# A two-helix minibinder against UPF0358 protein SAMN05421503_1165

A methionine in a loop is the landmark of this site on UPF0358 protein SAMN05421503_1165. Most of the surrounding surface is helical, with nonpolar patches lying among charged side chains, and a 63-residue minibinder was modelled with two helices across it. All structures and effects described here came from computation, with no experimental measurement.

Target sequence: MISEITVSNQEKAYALLLADADKILKLIKVQMDNLMMPQCPLYEEVLDTQMFGLSREIDFAIRLNLVKEEDGKELLENLERQLNVLHEAAQRSMRS

Starting binder sequence: NNNDEDESSALQILRRLRKFFAELFIPPIKKLQKRIDAAGGDKDQKKFLQKIKDKLQEFVDDQ

Predicted structure:
């Protein structure tokens, strides 16, 4: 009974990963809103680093039994889909 | 906040890993500021670079 009131380490870990994913999504949206700006190699490098970092955080959380594998995969897959959408949109805008 | 008695070493490891990756934004933030300072009168470029910098700063600040 009492454990149902306290936030578990598993719930805390998932919340941290979700917050990191949300920040990456917001960074993706900055570029989506500014597709007409010249390509910024620094931005692309930062995005790649953060996607790699989140994947490592998720993998460790799964291996440490803090997060279910399917929940971790879903977080990363959603971000990868959004990043692919950005890459396709950016290439189209470069044709002008 | 955490319960000091119950935070597992696994959760502590995760927090340290997140901090490590957030701190990788510090050099890019400095580079962005230099580019903003050097952009001169290109207001659109400054505004765009500032938006990127602000989002990276959120990662650093929230750790």
């Amino acid at each position: 009974m009492i454990s149902e009131i306290t936030v578990s380490n598993q719930e805390k870990a998932y919340a941290l990963l979700l917050a990191d994913a949300d920040k990456i999504l917001k960074l993706i949206k900055v570029q989506m809103d500014n597709l007409m700006m010249p390509q910024c190699p620094l931005y692309e490098e930062v995005l790649d680093t953060q996607m790699f970092g989140l994947s490592r955080e998720i993998d460790f959380a799964i291996r440490l039994n803090l997060v279910k594998e399917e929940d971790g995969k879903e977080l990363l897959e959603n971000l990868e889909r959004q990043l692919n959408v950005l890459h396709e949109a950016a290439q189209r805008s470069m044709r002008s | 906040n955490n319960n000091d008695e119950d935070e597992s070493s696994a959760l502590q490891i995760l927090r340290r890993l997140r901090k490590f990756f957030a701190e990788l934004f510090i050099p890019p933030i400095k580079k962005l500021q230099k580019r903003i300072d050097a952009a001169g009168g290109d207001k659109d470029q400054k505004k765009f670079l500032q938006k990127i910098k602000d989002k990276l700063q959120e990662f650093v600040d929230d750790q």

Each variant was built on the running best, initially the starting binder, and compared with it.

## Helix 1 along the target's helical face

The first replacement was Leu17→Tyr, at a binder leucine that rested against target Glu57 and Phe60. Predicted affinity for the target was reduced.

The tyrosine kept both partners and reached target Arg56. Binder Phe25 gained target Thr49, but binder Phe21, one turn from the replacement, lost Glu57. The larger ring may have crowded its neighbour, a reminder that touching more residues need not mean fitting better.

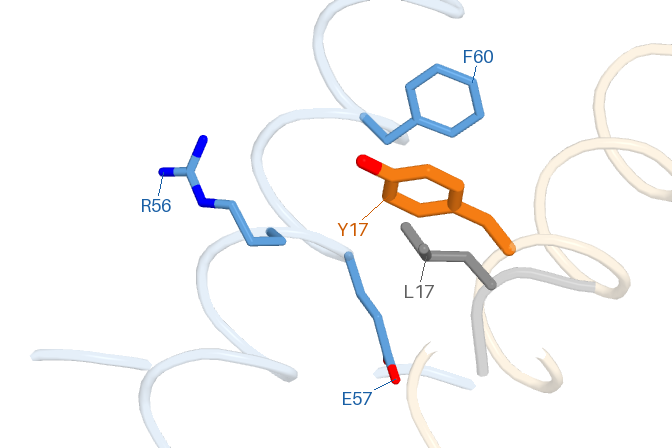
Leu17→Tyr beside target Arg56, Glu57 and Phe60, with the old side chain gray, the new one orange and target residues blue. Only one of the repeated predictions is pictured each time, with dashes for its possible hydrogen bonds; the discussion ignores those that don't recur across predictions.

Ser8→Leu changed a binder serine that only grazed target Asn9 and Leu66. The predicted affinity class was unaltered, so serine stayed. The leucine merely brushed Asn9, while binder Glu7 picked up a hydrogen bond to target Gln10. Position 8 probably lay too far out for a nonpolar side chain to bury much surface.

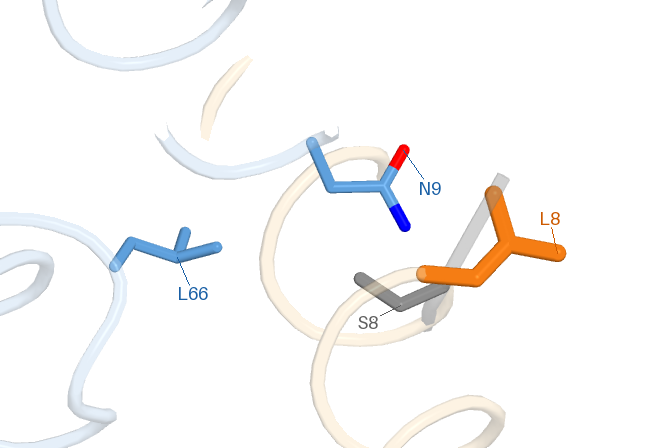
Ser8→Leu with target Asn9 and Leu66.

The next variant combined Leu14→His and Pro28→Ile. Binder Leu14 had sat against target Ala13 and Glu57, and binder Pro28 against target Val46. The computed binding call was a large loss.

No reliable pose emerged, so there were no new contacts to read. Burying a polar histidine in place of leucine could be costly, and exchanging proline could alter the shape of the helix, but neither replacement was tested alone.

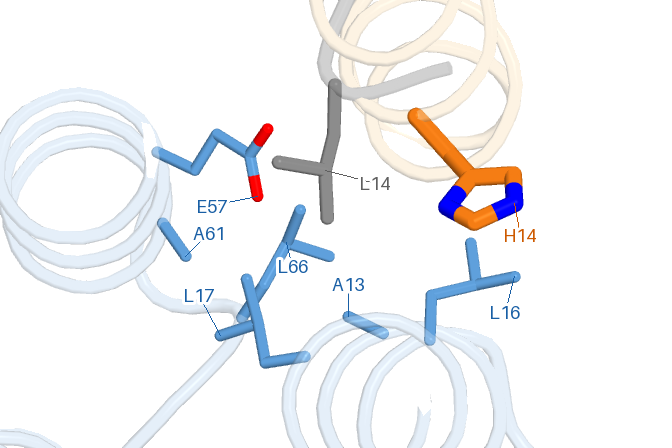
Leu14→His, with the variant overlaid on the earlier design's pose, among target Ala13, Leu16, Leu17, Glu57, Ala61 and Leu66.

## Helix 2, the target loop and the binder's N-terminal end

Phe48→Gln replaced a helix 2 ring that lay across target Gln31, Asn34 and the loop methionine, Met37. The modelled interface was plausibly less stable, and phenylalanine stayed. Glutamine held on to Met37 alone, which suggested that a smaller, polar side chain covered this patch poorly.

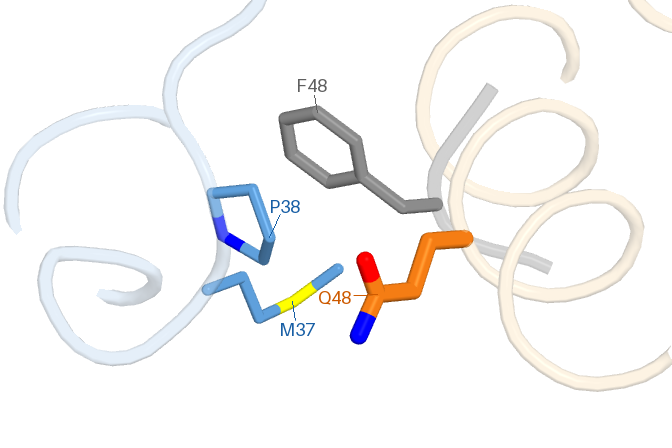
Phe48→Gln, with the old binder overlaid on the new pose, near target Met37 and Pro38.

Two turns along, Lys55→Val changed a binder lysine that leaned on target Leu27 and Val30. Predicted affinity improved, and this variant became the running best.

Valine sat against target Lys26 and Leu27. Binder Glu58 now touched target Lys23 and formed a salt bridge with Lys26, while binder Phe59 reached target Asp20 and binder Leu24 lost target Thr49. A likely reading is that removing a positive charge near two target lysines eased repulsion while preserving nonpolar contact with Leu27.

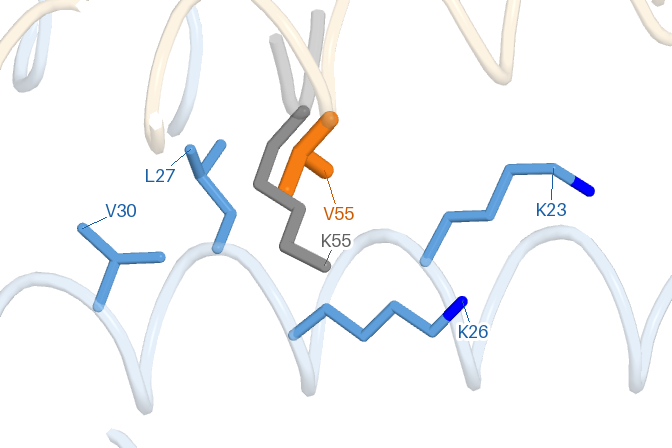
Lys55→Val among target Lys23, Lys26, Leu27 and Val30.

Asp6→Gly came near the start of helix 1. This binder aspartate had made a backbone hydrogen bond to target Asn9 in the starting model, but had no consistent partner in the running best. The expected affinity class was unaltered, and the replacement was left behind. Glycine only skimmed Asn9, and the distant binder Asp44 touched target Met37. Apparently little depended on the side chain at position 6.

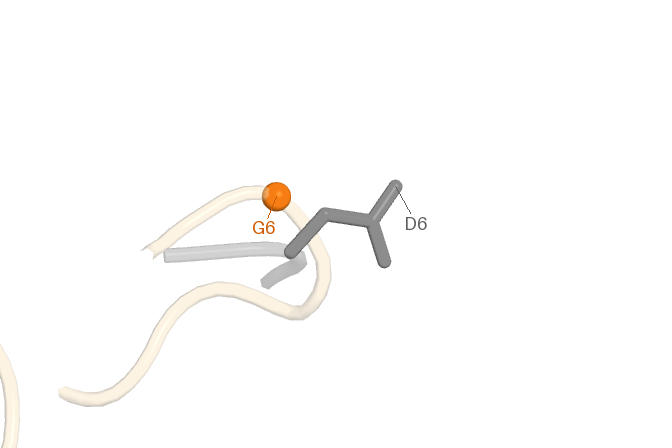
Asp6→Gly, with no target residue near enough to be drawn.

Ile13→Gly and Lys51→Gln arrived together, at binder residues that touched target Phe60 and Val30, respectively. The predicted binding call was a gain, and both were carried forward.

Gln51 kept Val30 and added a hydrogen bond to target Asn34, whereas Gly13 hardly reached Phe60. Binder Phe25 gained target Thr49, and binder Ile52 took over from binder Leu56 against target Leu27. Binder Phe21 lost its contact with target Glu57 and a backbone hydrogen bond to target Gln50. The bond to Asn34 is an attractive explanation, since glycine usually costs helix stability, but the credit belongs to the pair.

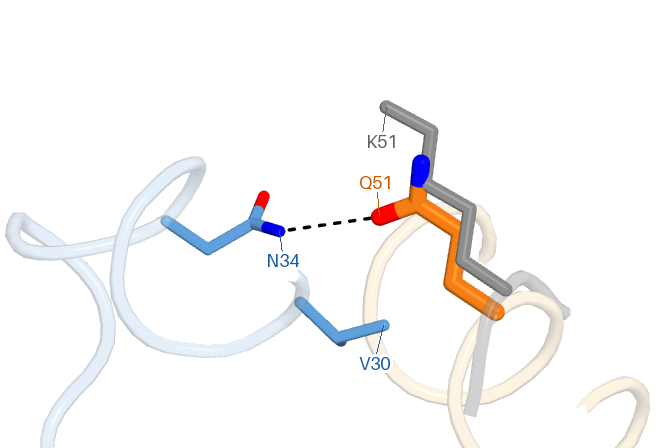
Lys51→Gln beside target Val30 and Asn34.

Gln51→Ile then replaced the binder glutamine that touched target Val30 and bonded to Asn34. The computed interface was plausibly less stable, so glutamine stayed.

Isoleucine still met Val30, but its side chain cannot form hydrogen bonds. The recently gained contacts of binder Phe25 with target Thr49 and binder Ile52 with target Leu27 also disappeared. This supported the idea that position 51 benefits from a polar tip that finds a partner.

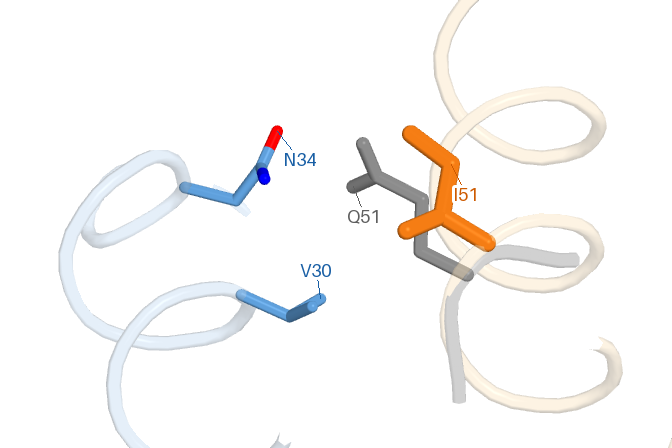
Gln51→Ile beside target Val30 and Asn34.

Gln51→Arg changed the same glutamine, this time along with Leu56→Ala, at a binder leucine that contacted target Val46. Predicted affinity was essentially unchanged, and neither was kept.

Arginine retained target Val30 and traded the Asn34 bond for a salt bridge with target Asp33. Alanine scarcely reached Val46, and binder Pro28 lost that residue too. One polar link may have substituted for another, although a benefit at one position could also have hidden a cost at the other.

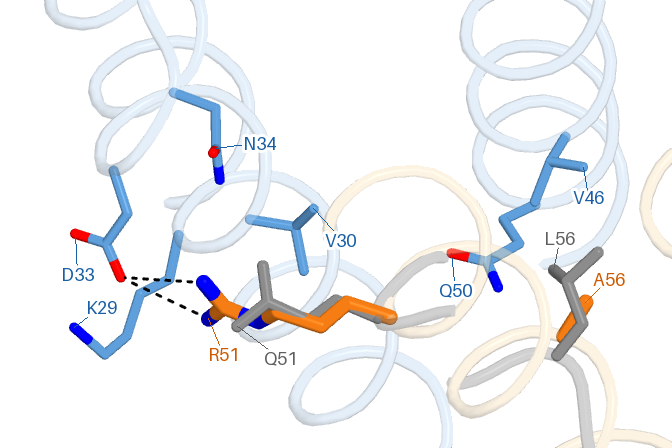
Gln51→Arg and Leu56→Ala with target Lys29, Val30, Asp33, Asn34, Val46 and Gln50.

Asp6→Gly came up again on the newer running best, where the binder aspartate still lacked a consistent partner. The predicted affinity class was unaltered, and aspartate remained. Glycine found no lasting contact either, though binder Glu7 formed a salt bridge with target Lys12. Position 6 thus looked peripheral in both backgrounds.

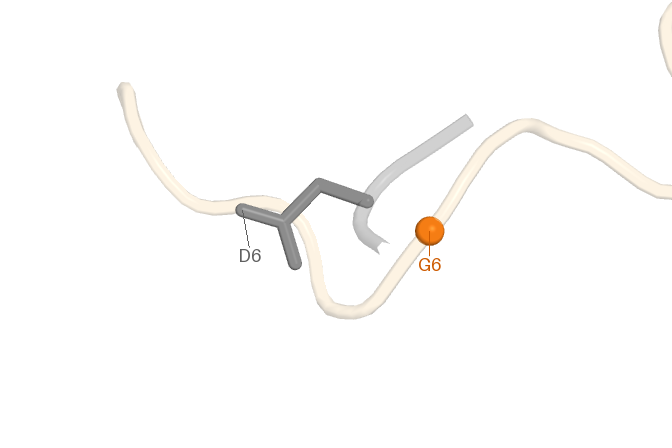
Asp6→Gly in helix 1, with no target residue within drawing distance.

## The middle of helix 1

Phe25→Met replaced a binder ring that lay against target Thr49 and Gln50. The computed binding call was a gain, making this variant the running best.

Methionine kept both partners and also reached target Val46. Binder Phe21 recovered its backbone hydrogen bond to Gln50, binder Leu56 replaced Ile52 against target Leu27, and binder Phe59 shifted from target Asp20 to Ile24. The flexible side chain probably fitted this spot more easily than a rigid ring, letting both helices settle.

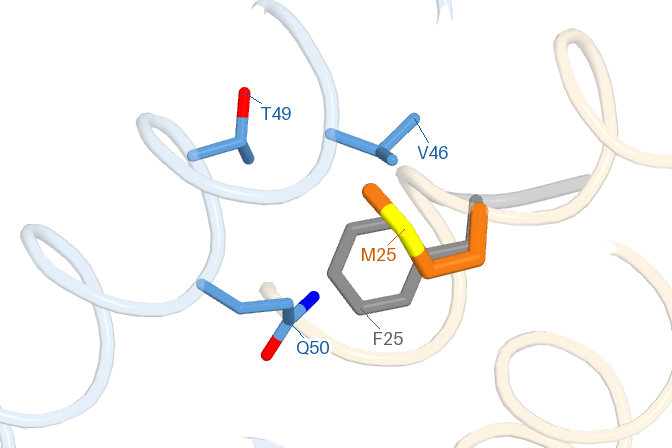
Phe25→Met against target Val46, Thr49 and Gln50.

Leu14→Met changed a binder leucine by now nestled among target Ala13, Leu17, Glu57, Phe60 and Leu66. The modelled interface was plausibly as stable as before, and leucine stayed.

Methionine kept target Ala13, Leu17 and Phe60 but lost the others, while the binder's own Leu17 gained target Arg56. The pocket seemed able to accept another nonpolar side chain of similar size.

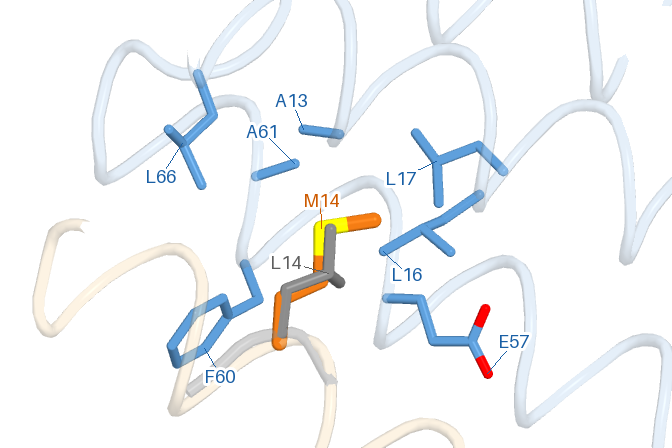
Leu14→Met among target Ala13, Leu16, Leu17, Glu57, Phe60, Ala61 and Leu66.

## The ends of the site and the charged patch

Near the binder's C-terminus, Asp62→Glu lengthened a side chain that formed a salt bridge with target Lys23 while lying close to the like-charged target Asp20. Expected affinity was unchanged, so aspartate was retained. Glutamate had the same attractive and repulsive neighbours, and binder Phe59 lost target Ile24. The extra methylene presumably left the charge balance much as it was.

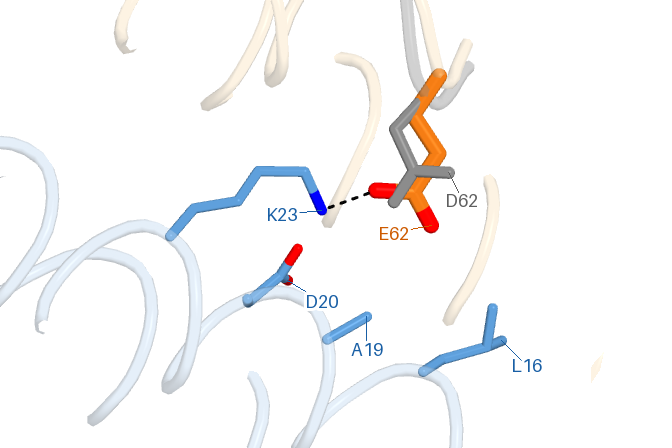
Asp62→Glu near target Leu16, Ala19, Asp20 and Lys23.

Phe48→Met replaced the binder ring that now covered target Val30, Gln31, Asn34 and Met37. The predicted affinity class was unaltered, and the ring stayed.

Methionine touched Asn34 and Met37, and binder Asp44 also met Met37. Glutamine, which is similar in length, had fared worse here in an earlier background. The comparison suggested that nonpolar character mattered more than aromaticity.

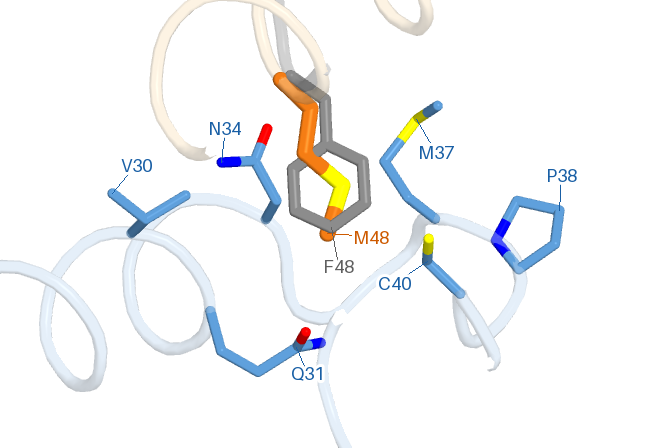
Phe48→Met with target Val30, Gln31, Asn34, Met37, Pro38 and Cys40.

At the other end of the site, Ala10→Trp enlarged a binder residue that touched target Leu64 and Leu66. The computed binding call was no change, and alanine was kept. Tryptophan contacted only Leu64, and binder Leu14 lost target Leu17 and Leu66. Whatever surface the indole buried may have been offset by looser packing next door.

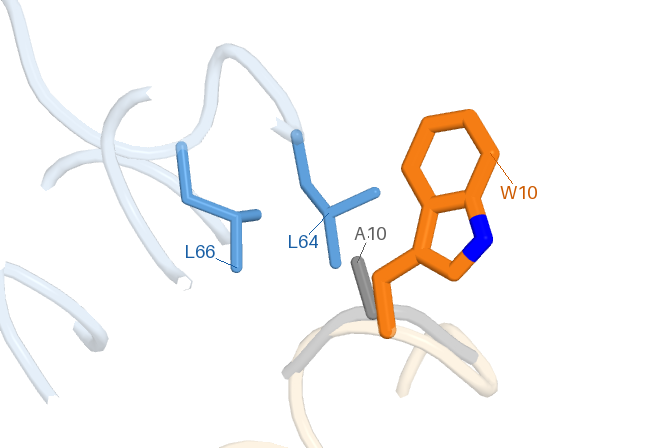
Ala10→Trp beside target Leu64 and Leu66.

Arg18→Lys was paired with Leu32→Phe in helix 1. Binder Arg18 had lain against target Leu16 and Glu57, forming a salt bridge with Asp20 close to the positive Lys23. Binder Leu32 had touched target Leu42. Predicted affinity was about the same, and neither was carried forward.

Lysine preserved the packing and the salt bridge, and phenylalanine still met Leu42. Binder Leu14 gained target Leu16, while binder Gln45 lost target Met37. Both replacements conserved the local chemistry, which probably explained the tolerance.

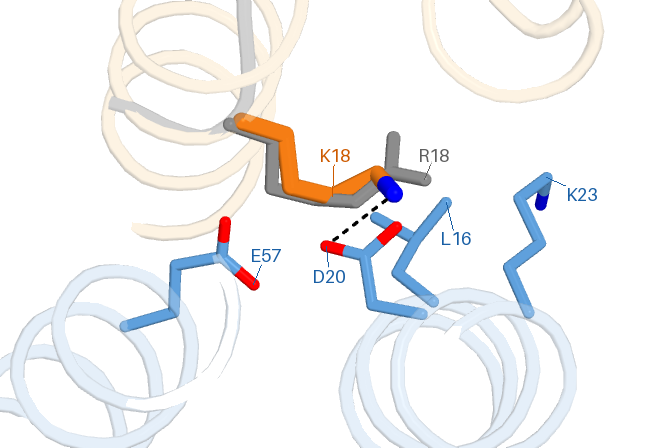
Arg18→Lys among target Leu16, Asp20, Lys23 and Glu57.

## Around target Gln50

Val55→Ala and Phe59→Trp came together in helix 2. The valine had touched target Lys26 and Leu27, and the phenylalanine target Lys23, Ile24 and Gln50. The modelled affinity class was unaltered, leaving the running best in place.

Alanine kept only Leu27. Tryptophan retained the old ring's partners, added target Asp20 and hydrogen-bonded to Gln50, while binder Phe21 lost its backbone bond to that glutamine. These changes may have cancelled out. The result also fitted the idea that shedding lysine mattered more at position 55 than having valine specifically.

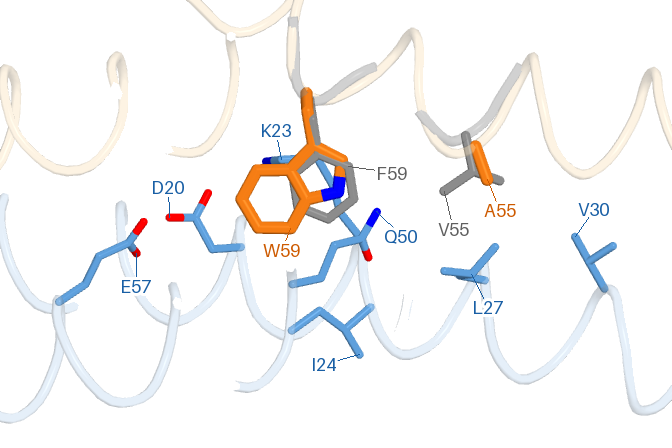
Phe59→Trp and Val55→Ala with target Asp20, Lys23, Ile24, Leu27, Val30, Gln50 and Glu57.

Ala22→Ser added a hydroxyl to a helix 1 residue in only glancing contact with target Gln50. The predicted binding call was no change, and alanine stayed. Serine remained just as marginal, and binder Asp62 lost its packing against target Lys23. The hydroxyl apparently found nothing useful to bond with.

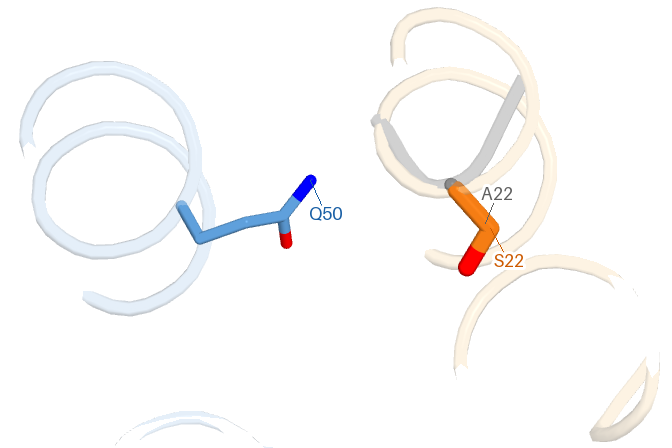
Ala22→Ser beside target Gln50.

## The whole interface

The best design overall was the variant that introduced Phe25→Met, which also carried Lys55→Val, Ile13→Gly and Lys51→Gln. Its predicted binding was far better than that of the starting binder, and its interface was modelled with confidence.

Final binder sequence: NNNDEDESSALQGLRRLRKFFAELMIPPIKKLQKRIDAAGGDKDQKKFLQQIKDVLQEFVDDQ

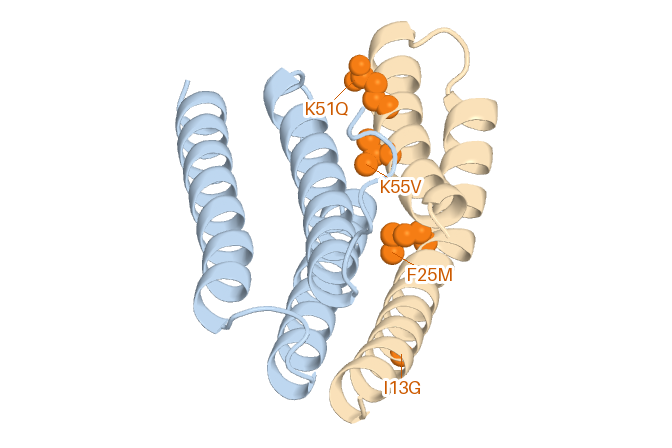
The whole final complex, with the target pale blue, the binder pale orange and side chains that differ from the start shown as orange spheres.

On binder helix 1, the predictions favored a nonpolar stripe with well-matched side chains. That meant leucine or methionine at 14 in the pocket by target Ala13 and Phe60, leucine over tyrosine at 17, and methionine over phenylalanine at 25. Binder Phe21 lay across target Phe52, Gly53 and Arg56, though it was never varied. Either arginine or lysine at 18 paired with target Asp20.

On binder helix 2, they favored phenylalanine or methionine at 48 against the Met37 loop, a polar side chain at 51 able to reach target Asn34 or Asp33, and a small nonpolar one at 55 over target Leu27. An aromatic ring at 59 and acidic residues at 58 and 62, facing target Lys23 and Lys26, completed the modelled interface.

The predictions argued against tyrosine at binder position 17, glutamine at 48, isoleucine at 51, lysine at 55 and, most strongly, histidine at 14 combined with isoleucine at 28. The replacements tried at 6, 8, 10 and 22 made little difference. Overall, the models favored close nonpolar fit bordered by polar groups with partners, and extra bulk alone brought no predicted gain.